Interviewer: Which surface of the target does the binder cover?

Designer: A patch of beta strands, with adjoining loops and the edge of a helix, on the PilZ domain of VCA0042, a cyclic di-GMP binding protein from Vibrio cholerae.

Interviewer: The target sequence is: QLRKEPRFELNLAGKVLFDEHRGDCELRDLSRSGCRFITPPLGKTYQVGDLVALEIFSDLRGTKTFPPLTGKICNLQRSLHHARYGLEFNEEGRNNAKNL

The binder is an antibody Fv, with heavy (HC) and light (LC) chains each numbered sequentially. It starts as: VH: QVQLQESGPGLVKPSQTLSLTCSFSGFSLDDEDIAVGWIRQPSGKGLEWLAHIAVGDKTHYNPSLKSRLTISKDTSKNQVSLKITSVTAADTAVYFCARVYRILRTFDSWGQGTLVTVSS VL: DIQMTQSTSSLSASVGDRVTITCRASQSIDNLLNWYQQKPGKAVKLLIYWDTFLESGVPSRFSGSGSGTDYTLTISSLQQEDFATYFCQQFIRLSFTFGQGTKLEIK

The two are predicted to dock like this:
């Protein structure tokens, strides 16, 4: 069977943009084809199929040195502590992920 | 390869409805990442976004003008239309259509614009 | 809604100059801002998206920077083809507003 893509675990703060909403997120892992991120449990709920952009900060002051990670929500798990999302990159998101 | 072209009446009398059509090629409005929108520029002034429309007839309007605007699309003809009701001299402008990349909120390809003059 | 102000309407410069064009938002926009170039008789061109990222095909002499309410577009060494009008545009909440534009003229 084919090997899985390498996946980096990280904890980087950011924002998720969807339609008129811009909310807090934290990037938790990253691969060539996608990433996972979490959001606060009482915030906006994104759905599978939603097109989102993630702006990921490089420091605690909110510095943005990475181009946005773009793609489609492909899964979600909610708990009392957070909502966890998988994001499948589109072509632009795959290109931008190389720069993280 | 991506091209957009505006067509409009040139001259419209006050109180009438202004109708504009954008014909485009090189992309499809079936692409959920894409919308087509309208921006105008009065002579010697800045740019003003009017509206855009995406797959599933998802529409967004400039709130200050929303009551006078109607945007619609014909995906099979690769056309988007805008109507502005009750025009006045303040609606005299060059009107542009542009492709919107929805996820990044950019107007990444523009037509060359068409002048519409509102005059009695 | 958020007002975008480009306080300089016209700017004169020579080929080779370093040029800066400023844009101020009426409230913080957290780098959610794009820059466009307009030449007479030509389609408007996206230059920079999300404050600092160059659109494909845009020369590296263009750059964007800023934070909070204050943003700049810089052309590091002005070329003949760069004489144009430049607009900033904010995109918070899909309610887009543009600055009034800064016309860059040959000295």
């Amino acid at each position: 069977q084919l090997r899985k893509e390498p996946r980096f675990e990280l904890n980087l703060a950011g924002k998720v943009l969807f339609d008129e909403h811009r909310g807090d997120c934290e990037l938790r892992d990253l691969s060539r084809s996608g990433c996972r991120f979490i959001t606060p449990p009482l915030g906006k709920t994104y759905q599978v199929g939603d097109l989102v952009a993630l702006e990921i900060f490089s420091d605690l002051r909110g510095t943005k040195t990475f181009p946005p990670l773009t793609g489609k929500i492909c899964n979600l798990q909610r708990s009392l502590h957070h909502a966890r999302y998988g994001l499948e990159f589109n072509e632009e998101g795959r290109n931008n992920a190389k720069n993280l | 390869q991506v091209q957009l072209q505006e067509s409009g009446p040139g001259l419209v009398k006050p109180s009438q409805t202004l109708s504009l059509t954008c014909s485009f090629s090189g992309f499809s409005l079936d692409d959920e990442d894409i919308a087509v929108g309208w921006i105008r520029q009065p002579s010697g002034k800045g740019l003003e976004w009017l509206a855009h429309i995406a797959v599933g007839d998802k529409t967004h309007y400039n709130p200050s003008l929303k009551s006078r605007l109607t945007i619609s699309k014909d995906t099979s003809k690769n056309q988007v239309s805008l109507k502005i009701t009750s025009v006045t001299a303040a609606d005299t402008a060059v009107y542009f259509c542009a492709r919107v990349y929805r996820i990044l909120r950019t107007f990444d390809s523009w037509g060359q614009g068409t002048l519409v003059t509102v005059s009695s | 809604d958020i007002q975008m102000t480009q306080s300089t309407s016209s700017l004169s410069a020579s080929v080779g100059d370093r040029v800066t064009i400023t844009c101020r938002a009426s409230q913080s926009i957290d780098n959610l801002l794009n820059w466009y170039q307009q030449k007479p008789g030509k389609a408007v061109k996206l230059l920079i998206y999300w404050d600092t990222f160059l659109e494909s095909g845009v020369p590296s002499r263009f750059s964007g920077s800023g934070s909070g309410t204050d943003y700049t577009l810089t052309i590091s060494s002005l070329q003949q083809e760069d004489f144009a009008t430049y607009f900033c545009q904010q995109f918070i909440r899909l309610s887009f507003t543009f600055g009034q534009g800064t016309k860059l003229e040959i000295k």

Designer: Every structure here, and every gain, loss or tie, is computed rather than measured. Each candidate is compared with the template, the best design so far.

Interviewer: What does HC E32D/D33S with LC L32F do?

Designer: Predicted binding is unchanged. The swaps shorten one acid and remove another in CDR-H1, and add a ring to CDR-L1. Neither candidate nor template docks convincingly, so there are no contacts to interpret.

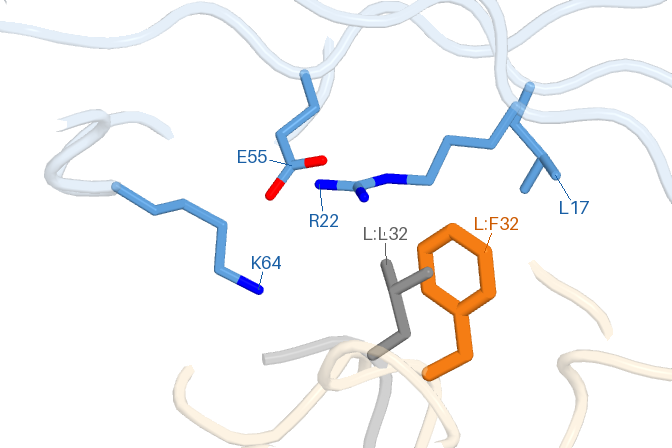
LC L32F with target L17, R22, E55 and K64, showing the old side chain in gray, the new in orange and the target in blue. Dashes in these pictures mark polar contacts in a single prediction; a bond that most other predictions lack is treated as absent in the text.

Interviewer: And HC I103W with LC F53L?

Designer: It is an equally poor predicted binder. With a bulkier CDR-H3 and one less ring in CDR-L2, the antibody still has no reliable placement.

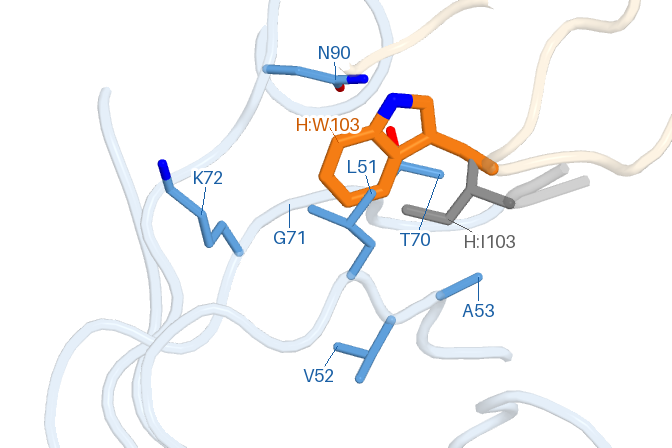
HC I103W with target residues including L51, A53 and T70.

Interviewer: What about HC E32D/Y101N/R105N?

Designer: Again predicted binding is unchanged. The shorter acid and two small amides in CDR-H3 leave the pose uncertain, so the starting design remains the template.

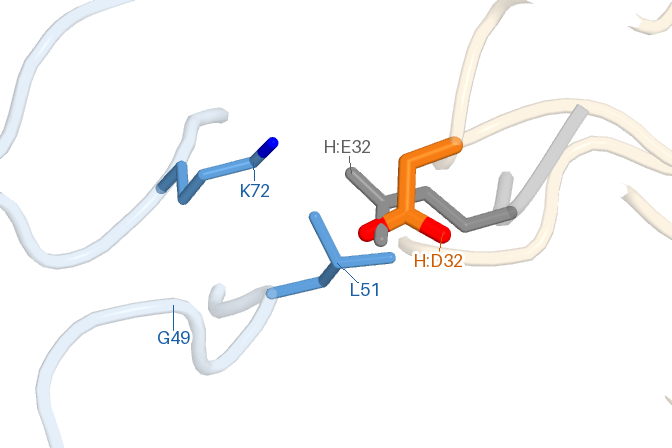
HC E32D with target G49, L51 and K72.

Interviewer: And HC E32D alone?

Designer: Predicted affinity rises slightly, and this becomes the template. A defined pose emerges, with HC D32 resting against target L51 and forming a salt bridge to target K72. The shorter acid may place its charge better, a small benefit that the accompanying swaps apparently mask in the earlier candidates.

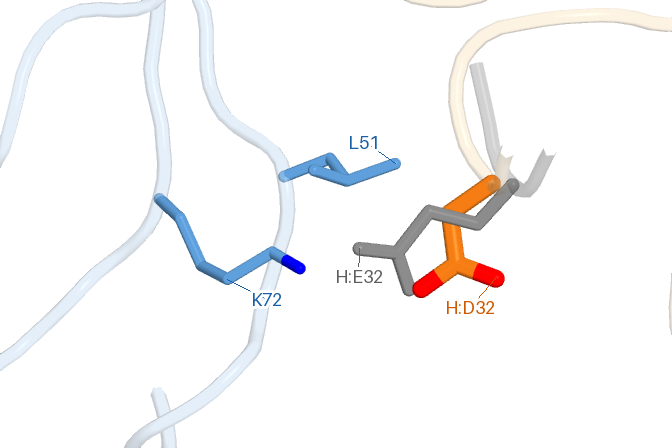
HC E32D with target L51 and K72.

Interviewer: How does HC D33E/R105H fare?

Designer: It is a far better predicted binder, and both swaps are kept. HC E33 retains the aspartate's contact with target L51 and also reaches target N90, making a hydrogen bond. In CDR-H3, H105 still touches target L17, but lies against target D19 where arginine bonds to its backbone. HC I103 and L104 lose contact with target V52 and E92, respectively. Longer reach and a compact ring may both help, but their shares can't be separated.

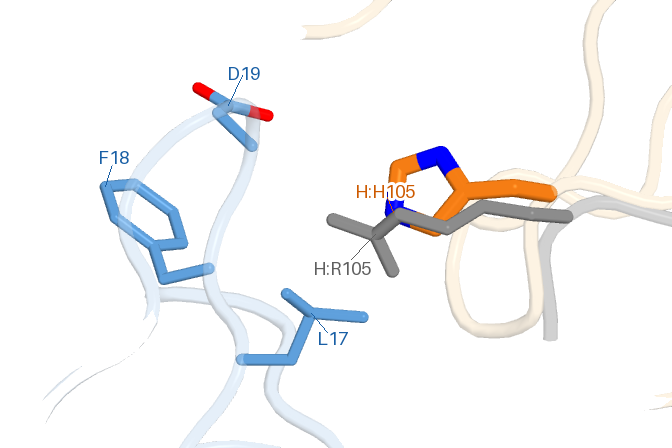
HC R105H with target L17, F18 and D19.

Interviewer: What comes of HC D32Y with LC F53I?

Designer: Predicted affinity falls sharply, and the template stays. No trustworthy pose remains. Tyrosine cannot reproduce the salt bridge to target K72, and isoleucine lacks the flat ring that LC F53 lays along target T65, F66, P67 and P68. Either loss could be responsible.

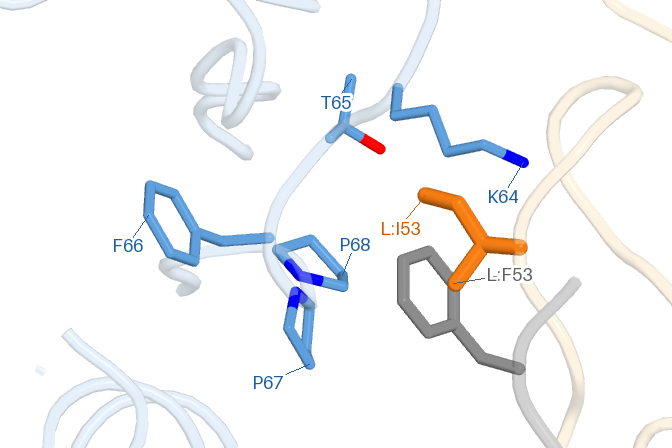
LC F53I with the target loop from K64 to P68.

Interviewer: And HC E33L?

Designer: This swap is expected to reduce affinity, so glutamate stays. Leucine still touches target L51 and N90 but cannot hydrogen-bond to the latter. Other contacts shift too, though the result suggests that this position needs a polar tip.

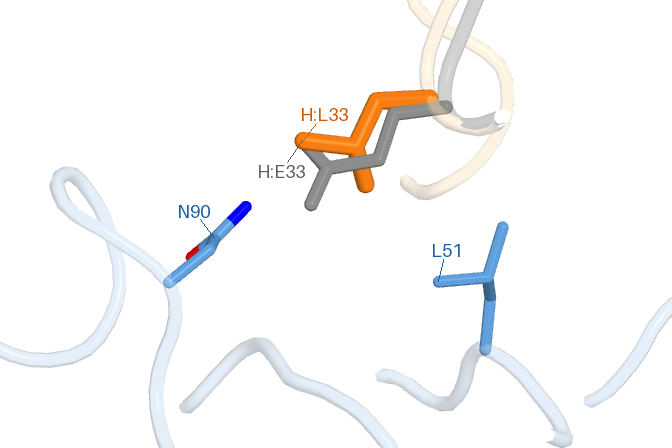
HC E33L with target L51 and N90.

Interviewer: What about HC L104Q with LC T52W?

Designer: That is a poorer predicted binder, and it is dropped. HC 104 trades packing against target P68 and T70 for a hydrogen bond to target E92, perhaps too little return for lost hydrophobic contact. In CDR-L2, threonine grazes target K64, while tryptophan finds no lasting partner.

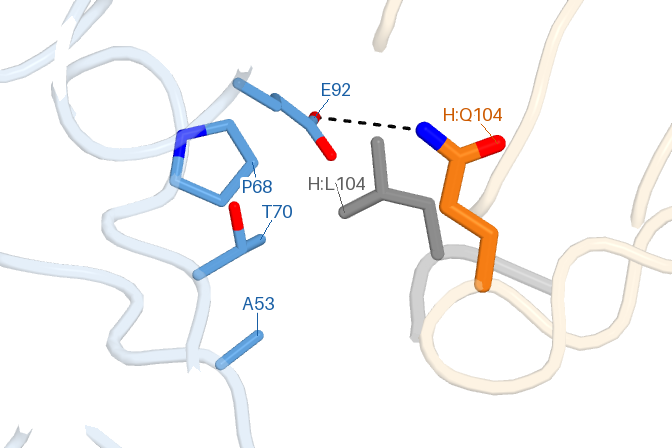
HC L104Q with target A53, P68, T70 and E92.

Interviewer: And HC Y101N with LC T52R/I92L?

Designer: Predicted binding is greatly improved, and all three join the template. HC N101 keeps tyrosine's hydrogen bond to target E92, but gives up the packing there and the bond to target N90. LC R52, like threonine, only grazes target K64, and L92 in CDR-L3 now brushes target E20. Those contacts hardly explain the gain. It may be indirect: LC D30 gains a salt bridge to target K64, although it also nears the like-charged target E55, and LC L94 gains a backbone hydrogen bond to target E20.

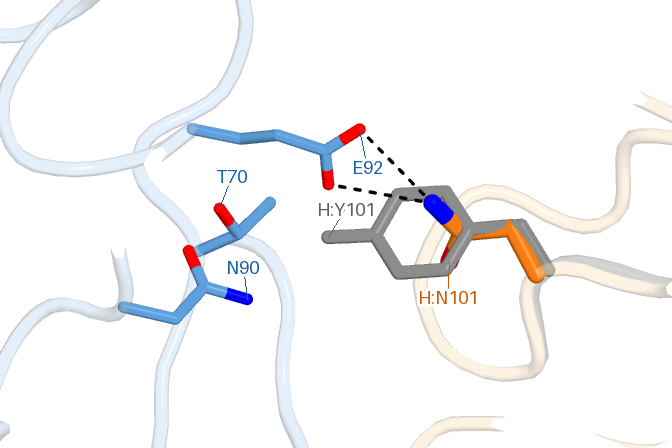
HC Y101N with target T70, N90 and E92.

Interviewer: What does LC E55Q do?

Designer: It is expected to reduce affinity greatly, so the template stands. Neither side chain holds a contact with the target. Elsewhere, HC L104 leaves target T70, while LC R52 gains a salt bridge to the target's own E55. These mixed shifts give no clear explanation, though the LC acid may help position nearby loops.

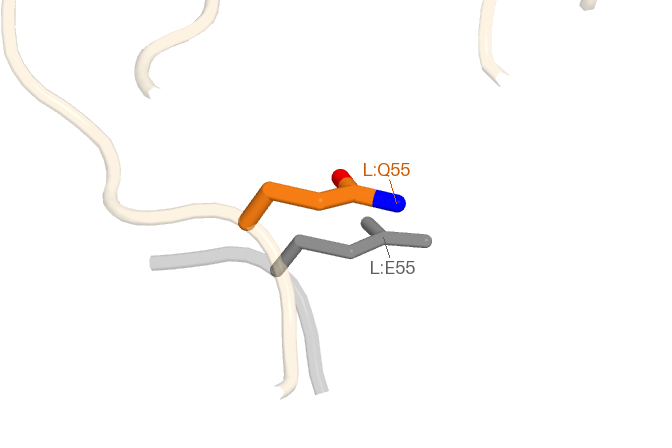
LC E55Q, with no target residue close enough to draw.

Interviewer: How about HC D30E/I34L?

Designer: Predicted binding is essentially unchanged, and neither swap is kept. Both are conservative, at CDR-H1 positions that make no persistent target contact before or after.

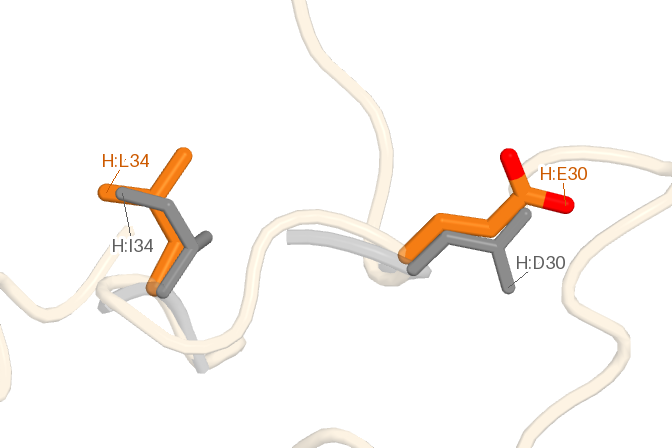
HC D30E/I34L, with no target residue close enough to draw.

Interviewer: And HC E33D/H60Y with LC L94R?

Designer: Predicted affinity falls steeply, leaving the template in place. HC D33 keeps the hydrogen bond to target N90 but no longer packs against it or target L51. HC 60, in CDR-H2, remains unengaged. LC R94 gains a salt bridge to target D19 and keeps its backbone bond to target E20, but loses the packing there. Lost packing may outweigh the new charge pair.

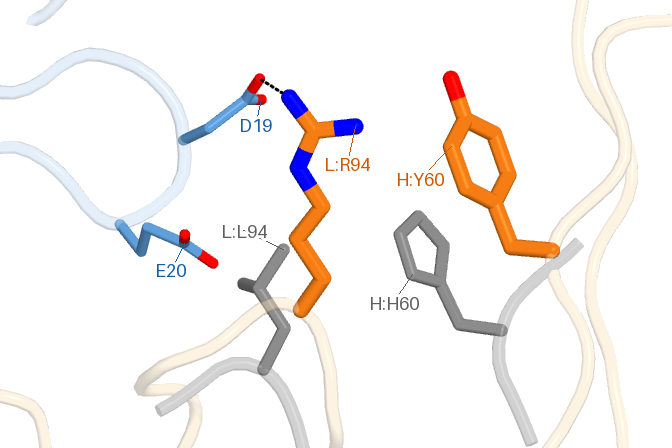
LC L94R and HC H60Y with target D19 and E20.

Interviewer: What happens with LC Y49I/L92N?

Designer: It is a far poorer predicted binder and is set aside. Framework residue LC Y49 leans on target P68, a contact isoleucine loses, while LC 92 brushes target E20 either way. LC D30 also loses its bonds to target K64. The missing ring is a plausible cause, though it isn't tested alone.

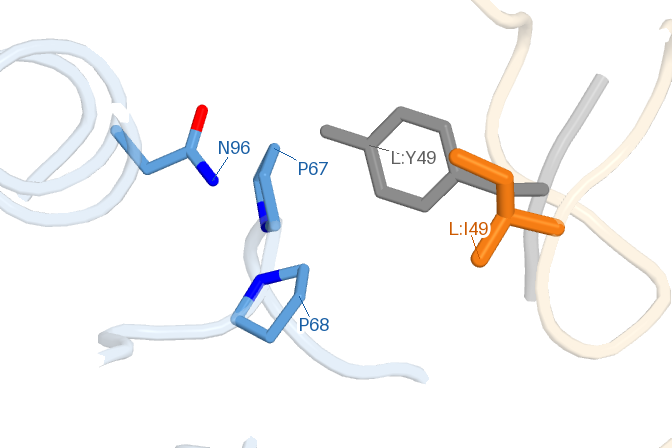
LC Y49I with target P67, P68 and N96.

Interviewer: And HC H60K with LC F91A?

Designer: The pair is expected to enhance affinity and is carried forward. Unlike histidine, HC K60 just reaches target E20, and LC 91 only skims target L17 with either side chain. HC H105 regains contact with target L17, while LC D30 moves its salt bridge from target K64 to K15, away from target E55. Removing the ring may let the loops settle, and lysine may suit the nearby acid.

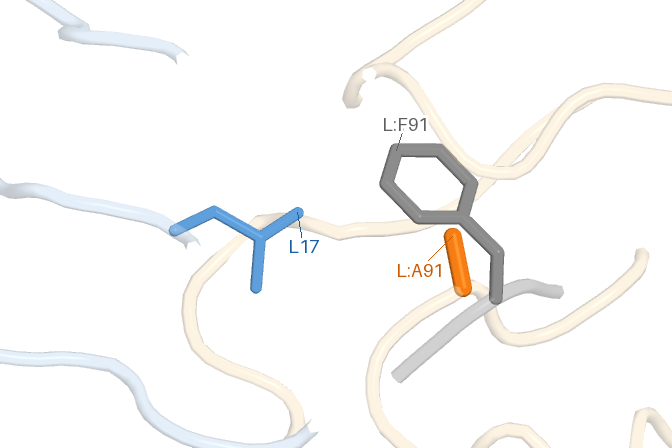
LC F91A with target L17.

Interviewer: Which design is best overall?

Designer: That one, a far better predicted binder than the start, with a confidently modelled interface. It carries HC E32D/D33E/H60K/Y101N/R105H and LC T52R/F91A/I92L: VH: QVQLQESGPGLVKPSQTLSLTCSFSGFSLDDDEIAVGWIRQPSGKGLEWLAHIAVGDKTKYNPSLKSRLTISKDTSKNQVSLKITSVTAADTAVYFCARVNRILHTFDSWGQGTLVTVSS VL: DIQMTQSTSSLSASVGDRVTITCRASQSIDNLLNWYQQKPGKAVKLLIYWDRFLESGVPSRFSGSGSGTDYTLTISSLQQEDFATYFCQQALRLSFTFGQGTKLEIK

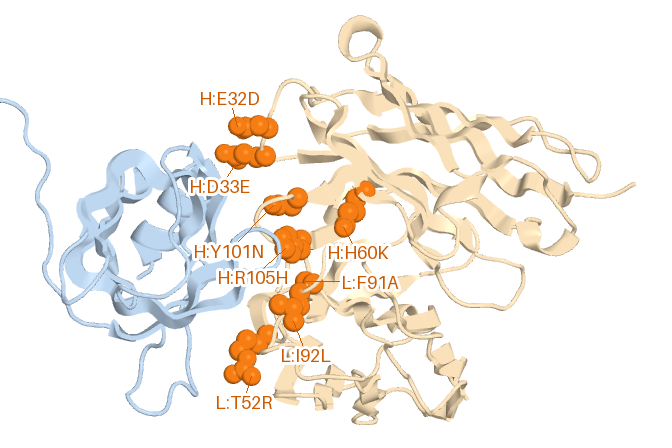
The final complex, with the target pale blue, the binder pale orange and side chains that differ from the start as orange spheres.

Interviewer: What does this target want from a binder?

Designer: The predictions favor a hydrophobic center with polar edges. HC I103, L104 and H105, with LC L32 and W50, cover target L17, L51, A53, P68 and T70, while the rings of LC Y49 and F53 meet the target's loop around P68. At the edges, LC D30 pairs with target K15 and R22, and LC L94 lies against target D19 and E20.

Single swaps support a short acid at HC 32 for target K72, glutamate at HC 33 for target L51 and N90, and glutamate at LC 55 despite its lack of contact. Combined swaps argue, less firmly, against removing the rings at LC 49 and 53, or trading leucine packing at HC 104 or LC 94 for a polar bond.